Biochemist: The target is restriction endonuclease subunit S from Lactobacillaceae.

Target sequence: MNDNLVKFAEVLFSEEFNSNEEILLSNYLLPKRGRNLLKKNVIPGKFPVVAGGLKPTAFHNTYNTKTPVVTISASGANAGYVQIWGQPVWSSDSSYIDTTITKNVYFWYLLLKKYQKQIFDAQTGSAQPHIYPKHIGNLLIPNISENSIKKFNTLISPIFDKIFQNDTENNK

Starting minibinder sequence: MSDRDAQEAAFLALLQRLLAEVKDPSEREPVSARYRAEVREILARYGGSPPDADDLFRILDNVLEYLYERAERRRRR

In silico complex, binder last:
């Protein structure tokens, strides 16, 4: 995956949204919880199964998300790991934000990536760390108007469109 | 380094320079014209296809619009 254009979008985000006034993320949205898919129930196919790790645990023949979609790993050492997908996935042991929740998925990806460390720090459970929608909803973020969210999402959409067309599948 | 990787690096450098340059809303047309010409040079040098050209110009135009709207907001305050 080529990160150069995403890094530019991250710079624009940080310059635009650094207000001192904070509000709970839950005032905007909450991720939906995925549906667990046991390995024995996986039917081989093309859709990533996204769980607690950094990479898909399997590839399944159907999906439970629309696209684009942000996933947030729910369990394990990497609970809270934020990813974005230009294709449908099966969210398993993860939470997700797709177009059934918001039209501004790219904006929320950049915001959650900016808060990735805070999300990891919010892990609960000493033996098995977890991050659930409530932990995401409890983030304190800048108070950003819905109009500004929409404008910024529109601004950066071509960057993500280009990345998903060119580099999402054929690397490593 | 592939031609695609080189194209994207050159375009990123272009966007970073644009970010630093934009200050005066009255300069939008000449700045836009210069940066569009530079995108054409990138495409010529690294062999961009028509879909690549459309993508780069869409990104450039959106970034220009954003930066000049931001400059306008800052001027009003």
């Amino acid at each position: 995956m080529n990160d150069n254009l995403v890094k530019f979008a991250e710079v624009l985000f940080s310059e635009e949204f650094n207000s001192n006034e904070e509000i709970l993320l839950s005032n905007y949205l909450l991720p939906k919880r995925g549906r667990n898919l046991l390995k024995k129930n996986v039917i081989p196919g093309k859709f990533p199964v996204v769980a607690g790790g950094l990479k898909p645990t399997a590839f399944h023949n159907t999906y439970n998300t629309k696209t684009p979609v942000v996933t947030i790993s729910a369990s394990g050492a990497n609970a809270g790991y934020v990813q974005i997908w230009g294709q449908p996935v099966w969210s398993s042991d993860s939470s997700y934000i797709d177009t059934t929740i918001t039209k501004n998925v790219y904006f929320w990806y950049l915001l959650l990536k900016k808060y990735q460390k805070q999300i990891f720090d919010a892990q609960t459970g000493s033996a098995q760390p977890h991050i659930y929608p409530k932990h995401i909803g409890n983030l304190l973020i800048p108070n950003i108007s819905e109009n500004s969210i929409k404008k910024f999402n529109t601004l950066i959409s071509p960057i993500f469109d280009k990345i998903f067309q060119n580099d999402t599948e054929n690397n490593k | 380094m592939s031609d695609r990787d080189a194209q994207e690096a050159a375009f990123l450098a272009l966007l970073q320079r644009l970010l630093a340059e934009v200050k005066d809303p009255s300069e939008r047309e000449p700045v836009s014209a210069r940066y569009r010409a530079e995108v054409r040079e990138i495409l010529a040098r690294y062999g961009g296809s028509p879909p690549d050209a459309d993508d780069l110009f869409r990104i450039l135009d959106n970034v220009l619009e954003y930066l000049y709207e931001r400059a306008e907001r800052r001027r009003r305050r």

Structural biologist: Every structure and outcome here comes from computational prediction, not from measurement.

Biochemist: True or false: the L19M/R70V variant and the starting binder are predicted to bind about equally?

Structural biologist: False; predicted binding is far worse. Binder L19 only grazes target F8, L12 and E15, while binder R70 forms a salt bridge with target E15 that valine cannot make. That loss is a plausible cause, but the variant has no reliable pose, and either mutation could be responsible.

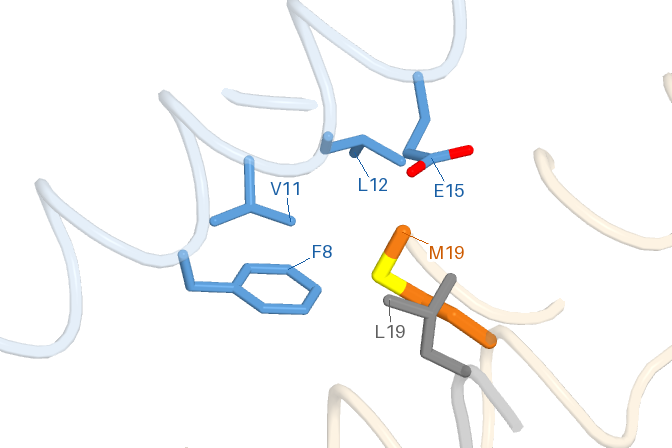
L19M near target F8, V11, L12 and E15, with the old side chain gray, the new one orange and target residues blue. Only one of the repeated predictions is pictured each time, with dashes for its possible hydrogen bonds; the text counts only contacts that most of the models share.

Biochemist: Rate E8K: helps, hurts, or neutral?

Structural biologist: It hurts badly in the prediction. Binder E8 hydrogen-bonds to target N2, and with lysine there the binder cannot be placed with confidence. Reversing the charge may disrupt that bond and repel nearby target K162.

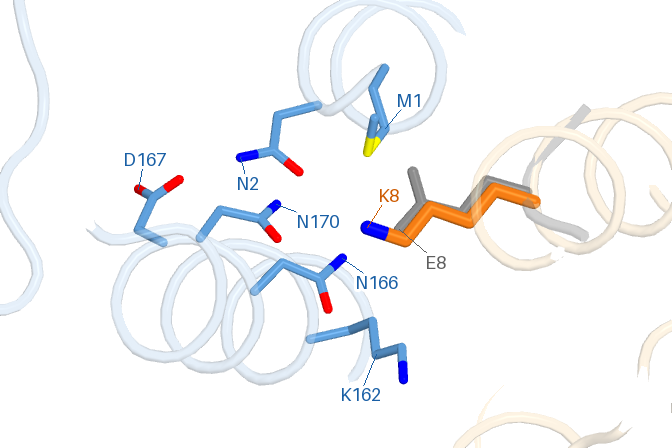
E8K with target M1, N2, K162 and N166.

Biochemist: If we swap in R4Q, does the modelled hold change?

Structural biologist: Yes, it is predicted to weaken. Binder R4 lies near the similarly charged target K162, so neutral glutamine might seem a relief. Yet no dependable pose emerges, and the contacts don't explain the loss.

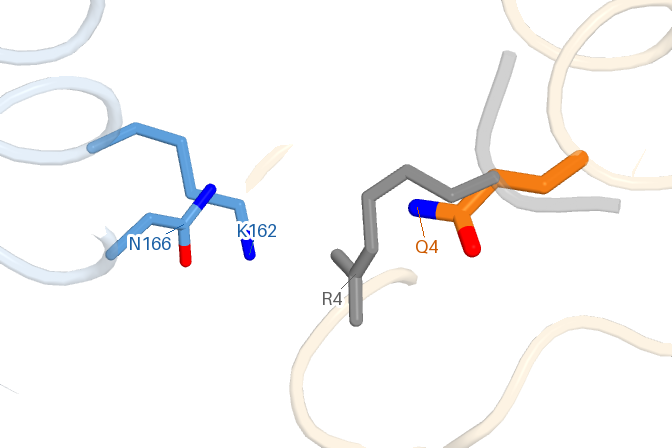
R4Q with target K162 and N166.

Biochemist: Could L15W cost the binder some predicted grip?

Structural biologist: No, the computed grip stays about the same. Like leucine, tryptophan rests against target F8, and it adds a hydrogen bond to the backbone of target N4. The pose shifts: binder F11 and L19 gain packing, while binder L12 leaves target N4 and F8. These changes may cancel, and the starting design remains the incumbent.

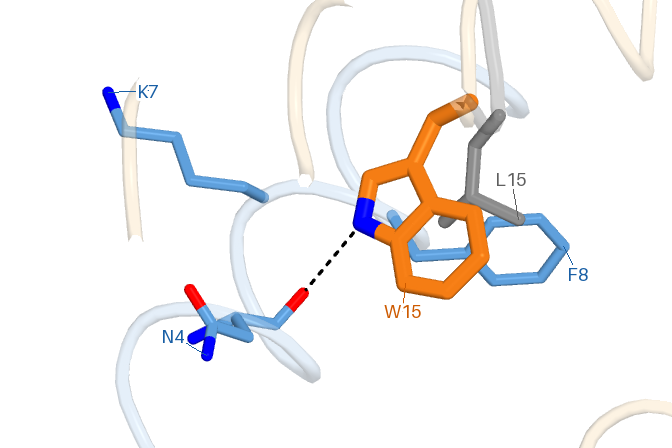
L15W with target N4, K7 and F8, the old binder overlaid on the new pose.

Biochemist: I59L and the incumbent should bind about equally in the prediction. True or false?

Structural biologist: False; the variant is predicted to bind far worse. I59, on binder helix 3, nestles against target P158 and I159, whereas leucine yields no trustworthy pose. Both side chains are hydrophobic but they branch differently, which suggests that shape matters here.

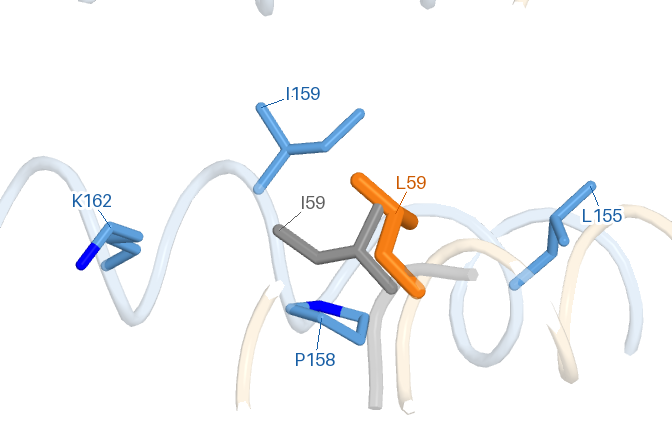
I59L with target L155, P158, I159 and K162.

Biochemist: Does F11W/L19K help, hurt, or neither?

Structural biologist: It is predicted to be roughly neutral. Both original helix 1 residues only brush the target. In a different pose, binder W11 lies against target K7, F8 and V11, and binder K19 forms a salt bridge with target E15. The new contacts bring no clear net benefit, so the incumbent stays.

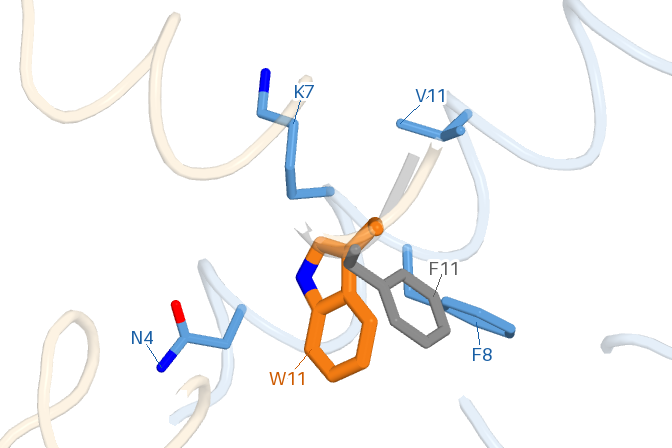
F11W with target N4, K7, F8 and V11, the old binder overlaid on the new pose.

Biochemist: With L19Y/D52W, is the binder expected to hold on any differently?

Structural biologist: Yes, its predicted hold weakens. Binder L19 skims target F8, L12 and E15, and binder D52 hardly reaches target K162. Bulky aromatics may crowd these margins, but without a reliable pose that is a guess.

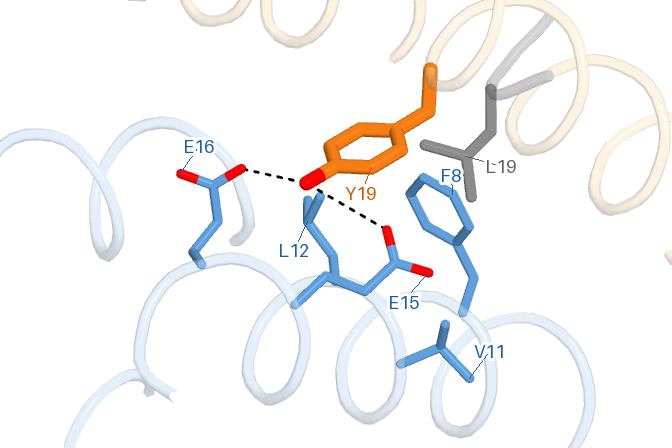
L19Y with target F8, V11, L12, E15 and E16.

Biochemist: Could L12Q/N62V loosen the modelled grip?

Structural biologist: Yes, it loosens greatly in the prediction. Binder L12 sits against target N4 and F8, while binder N62 hydrogen-bonds to the backbone of target T154 and L155. Glutamine makes a hydrophobic contact polar, and valine's side chain cannot hydrogen-bond. Either could matter, and the variant's placement is uncertain.

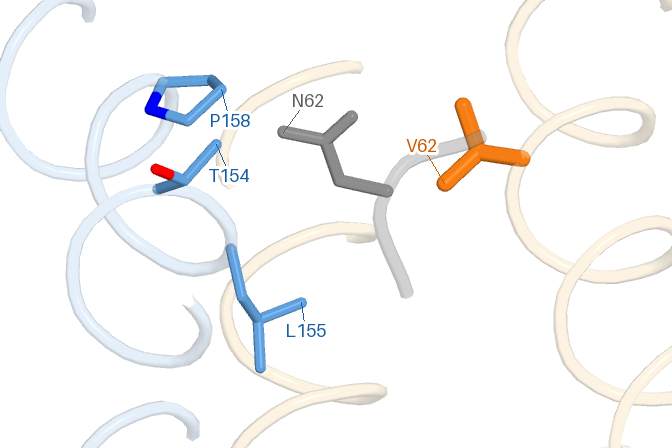
N62V with target T154, L155 and P158, the variant overlaid on the earlier design's pose.

Biochemist: True or false: E8D/L19A roughly matches the incumbent in predicted binding?

Structural biologist: False; it is predicted to bind worse. Shortening binder E8 may strain its hydrogen bond to target N2, and alanine may give up binder L19's light contact with target F8, L12 and E15. No convincing pose emerges to distinguish these possibilities.

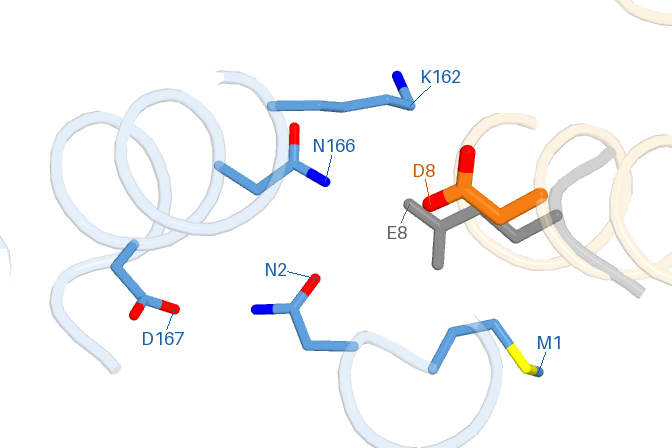
E8D with target M1, N2, K162 and N166.

Biochemist: How would you rate L56M?

Structural biologist: It hurts predicted binding. L56, on binder helix 3, leans on target K162, whereas methionine finds no lasting contact. Binder Y66 also loses its packing against target L12, although binder V63 gains target L155. The less flexible leucine may better suit the lysine's hydrocarbon stem.

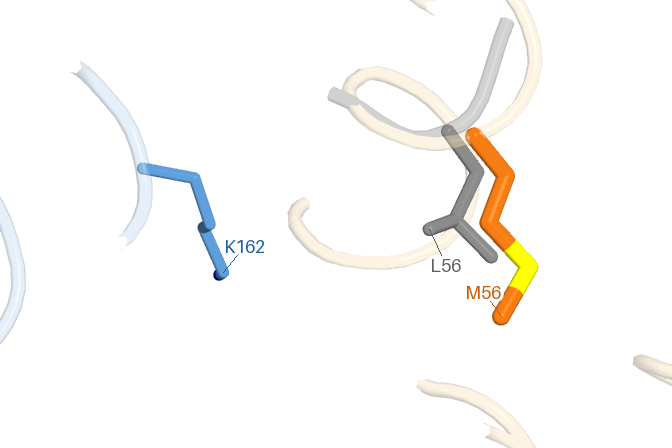
L56M with target K162.

Biochemist: If we swap in L12V, does the predicted hold change?

Structural biologist: Yes, the binder is expected to hold on better. On helix 1, its leucine contacts target N4 and F8, while valine contacts target N4 and L5. Binder Q16 now meets target F8, though binder Y66 loses target L12. The smaller hydrophobic side chain may let the helix settle more comfortably. This variant becomes the incumbent.

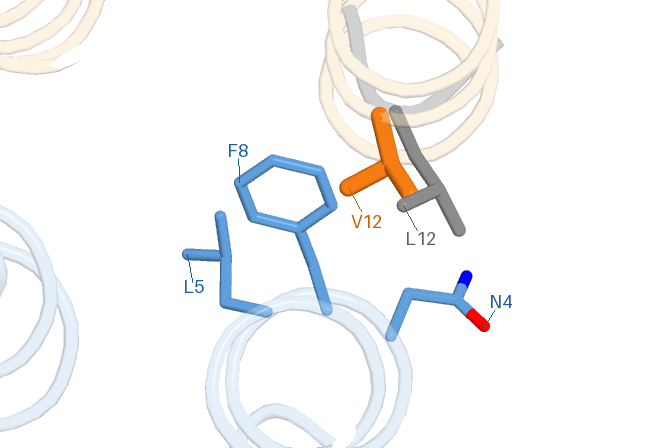
L12V with target N4, L5 and F8.

Biochemist: Could adding Q16E/P51D cost some predicted grip?

Structural biologist: No, the computed grip tightens. Binder E16 makes less contact with target F8 than glutamine does, and binder D51, like proline, only grazes target Q165. Elsewhere, binder N62 and Y66 gain packing against target L155 and L12 respectively, and binder R4 is no longer close to target K162, though binder R70 loses a salt bridge to target E16. The benefit seems indirect and can't be assigned to either mutation. Both carry forward.

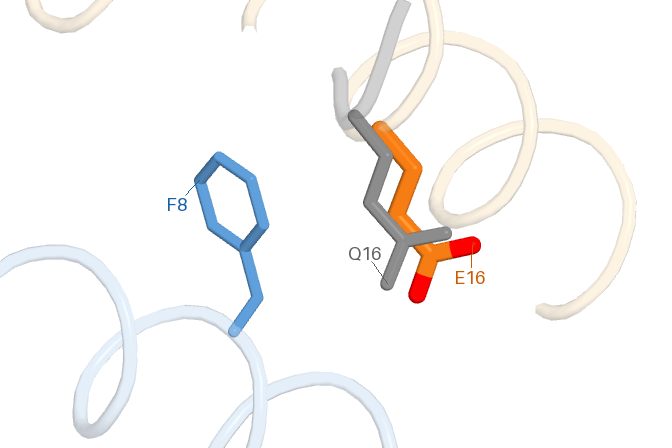
Q16E with target F8.

Biochemist: D55F leaves predicted binding about unchanged. True or false?

Structural biologist: False; predicted binding is worse. Binder D55 scarcely meets target K162 and Q165, while phenylalanine presses against target L5, I159 and K162. Helix 1 gains packing too, but binder R4 and R58 lose their salt bridges to target E169 and D161, and binder I59 loses target I159. The ring may displace more useful interactions than it supplies.

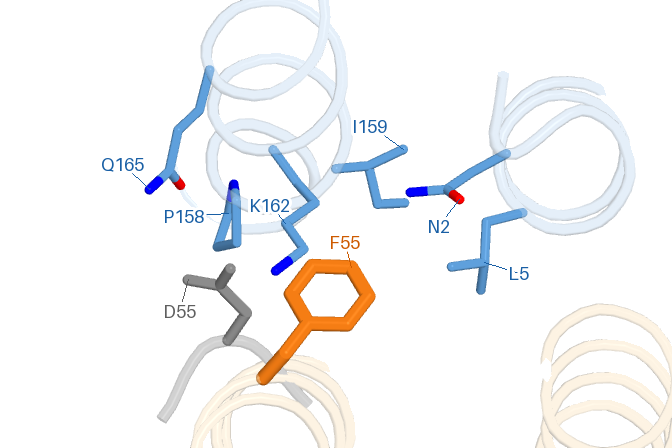
D55F with target L5, I159, K162 and Q165.

Biochemist: Rate E8D/A9Y: helps, hurts, or neutral?

Structural biologist: It helps predicted binding. In the incumbent, binder E8 rests against target L5. Aspartate instead contacts target M1, forms a salt bridge with target K162 and hydrogen-bonds to target N166. Binder Y9 just brushes target N4, where alanine has no stable contact. The polar network is a tempting explanation, but E8D also appears in the unfavorable E8D/L19A, so its partner or background probably matters. Both mutations join the incumbent.

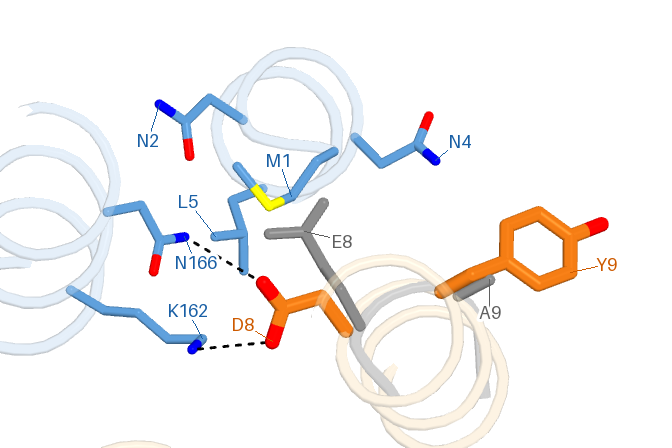
E8D/A9Y with target M1, N4, L5, K162 and N166.

Biochemist: Does swapping in I59A alter the modelled hold?

Structural biologist: Yes, the predicted hold is far weaker. Binder I59 fits against target P158, I159 and K162, while alanine hardly reaches P158 and I159. It probably leaves this hydrophobic patch underfilled, and a new salt bridge from binder D52 to target K162 does not compensate.

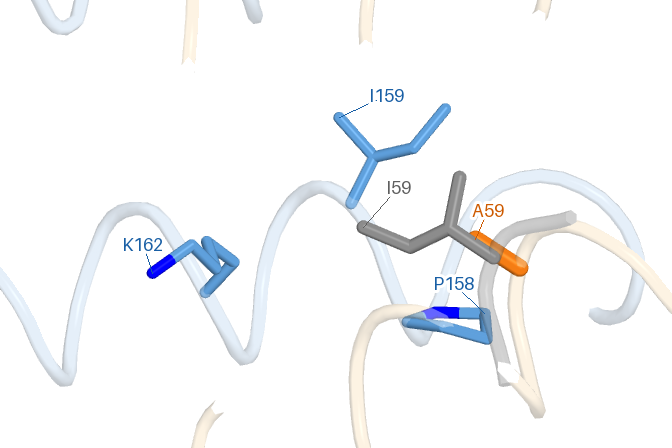
I59A with target P158, I159 and K162.

Biochemist: Could D55F/Y66F cost the binder some of its computed grip?

Structural biologist: Yes, the predicted grip loosens. Binder F55 gains packing against target L5, P158, I159 and K162. Binder F66 keeps tyrosine's contacts with target L12, E16 and L155 and adds F152, but loses the hydrogen bond to target E16. Binder D8 also loses its links to target K162 and N166. Extra packing apparently cannot replace these polar interactions.

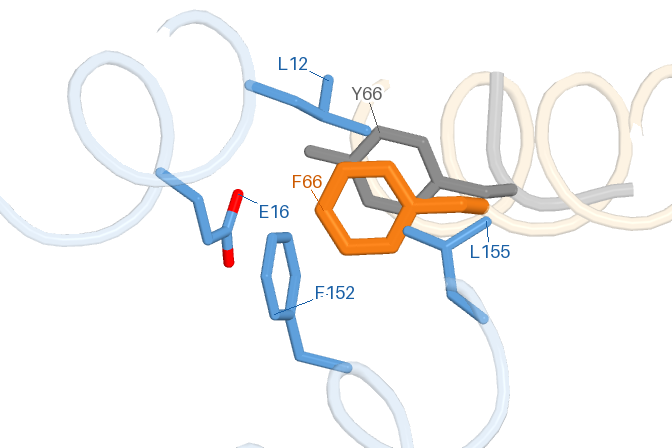
Y66F with target L12, E16, F152 and L155.

Biochemist: True or false: E65D/Y66F and the incumbent are predicted to bind about equally?

Structural biologist: False; the variant is predicted to bind worse. Neither acid at binder position 65 has a persistent target contact. Binder F66 keeps the ring's packing but lacks the hydrogen bond to target E16, making it the likelier cause, though this pair cannot establish that.

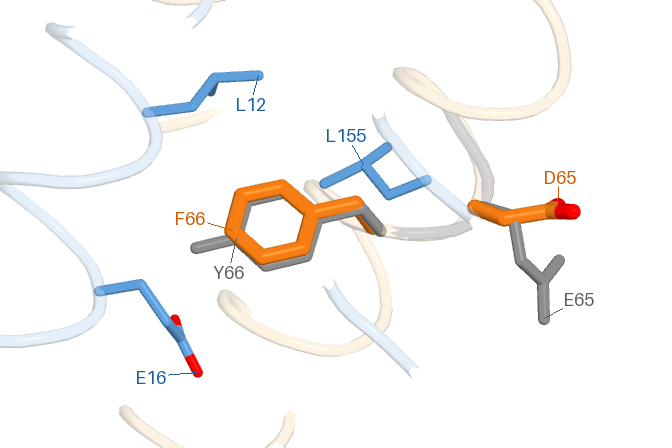
E65D/Y66F with target L12, E16 and L155.

Biochemist: And Y66F alone: helpful, harmful, or neutral?

Structural biologist: Harmful, by the prediction. The ring still lies against target E16 and L155, but loses the hydrogen bond to that glutamate and its contact with target L12. A new hydrogen bond from binder R4 to target N166 doesn't make up the difference. Every variant with Y66F fares worse, which suggests that the hydroxyl matters.

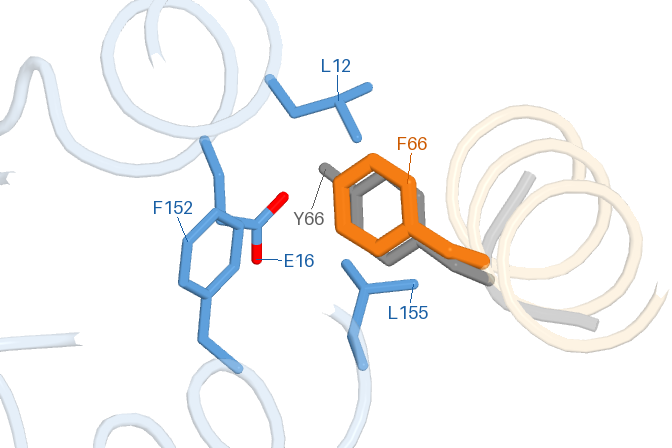
Y66F with target L12, E16, F152 and L155.

Biochemist: Which design comes out best overall?

Structural biologist: The one carrying E8D/A9Y/L12V/Q16E/P51D. It is predicted to bind far better than the start, with a confidently modelled interface.

Final sequence: MSDRDAQDYAFVALLERLLAEVKDPSEREPVSARYRAEVREILARYGGSPDDADDLFRILDNVLEYLYERAERRRRR

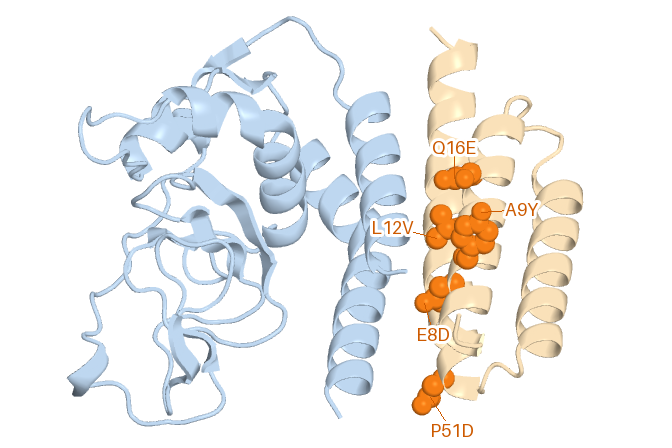
The final complex, with the target pale blue, the binder pale orange and side chains that differ from the start as orange spheres.

Biochemist: So what does this target want from a binder?

Structural biologist: The predictions favor a closely fitted hydrophobic center with polar contacts around it. On binder helix 3, that means isoleucine at 59 against target P158 and I159, leucine at 56 against target K162, and tyrosine at 66, with its ring on target L12 and L155 and its hydroxyl reaching target E16. The best model also has binder N62 hydrogen-bonding to the target backbone, and binder R58, R70 and R73 pairing with target D161, E15 and E16, though no variant isolates their contributions.

On helix 1, the predictions favor a compact valine at 12 beside target N4 and L5, and arginine at 4 facing target E169. Aspartate at 8, favored together with tyrosine at 9, reaches target K162 and N166. Binder L15 and L19 join V63 in covering target F8, and acids at binder positions 16 and 51 are favored as a pair despite little direct contact.

They disfavor reshaping or shrinking binder I59, putting lysine at 8 or methionine at 56, removing the hydroxyl at 66, and adding a phenyl ring at 55, where extra packing comes at the expense of the surrounding salt bridges.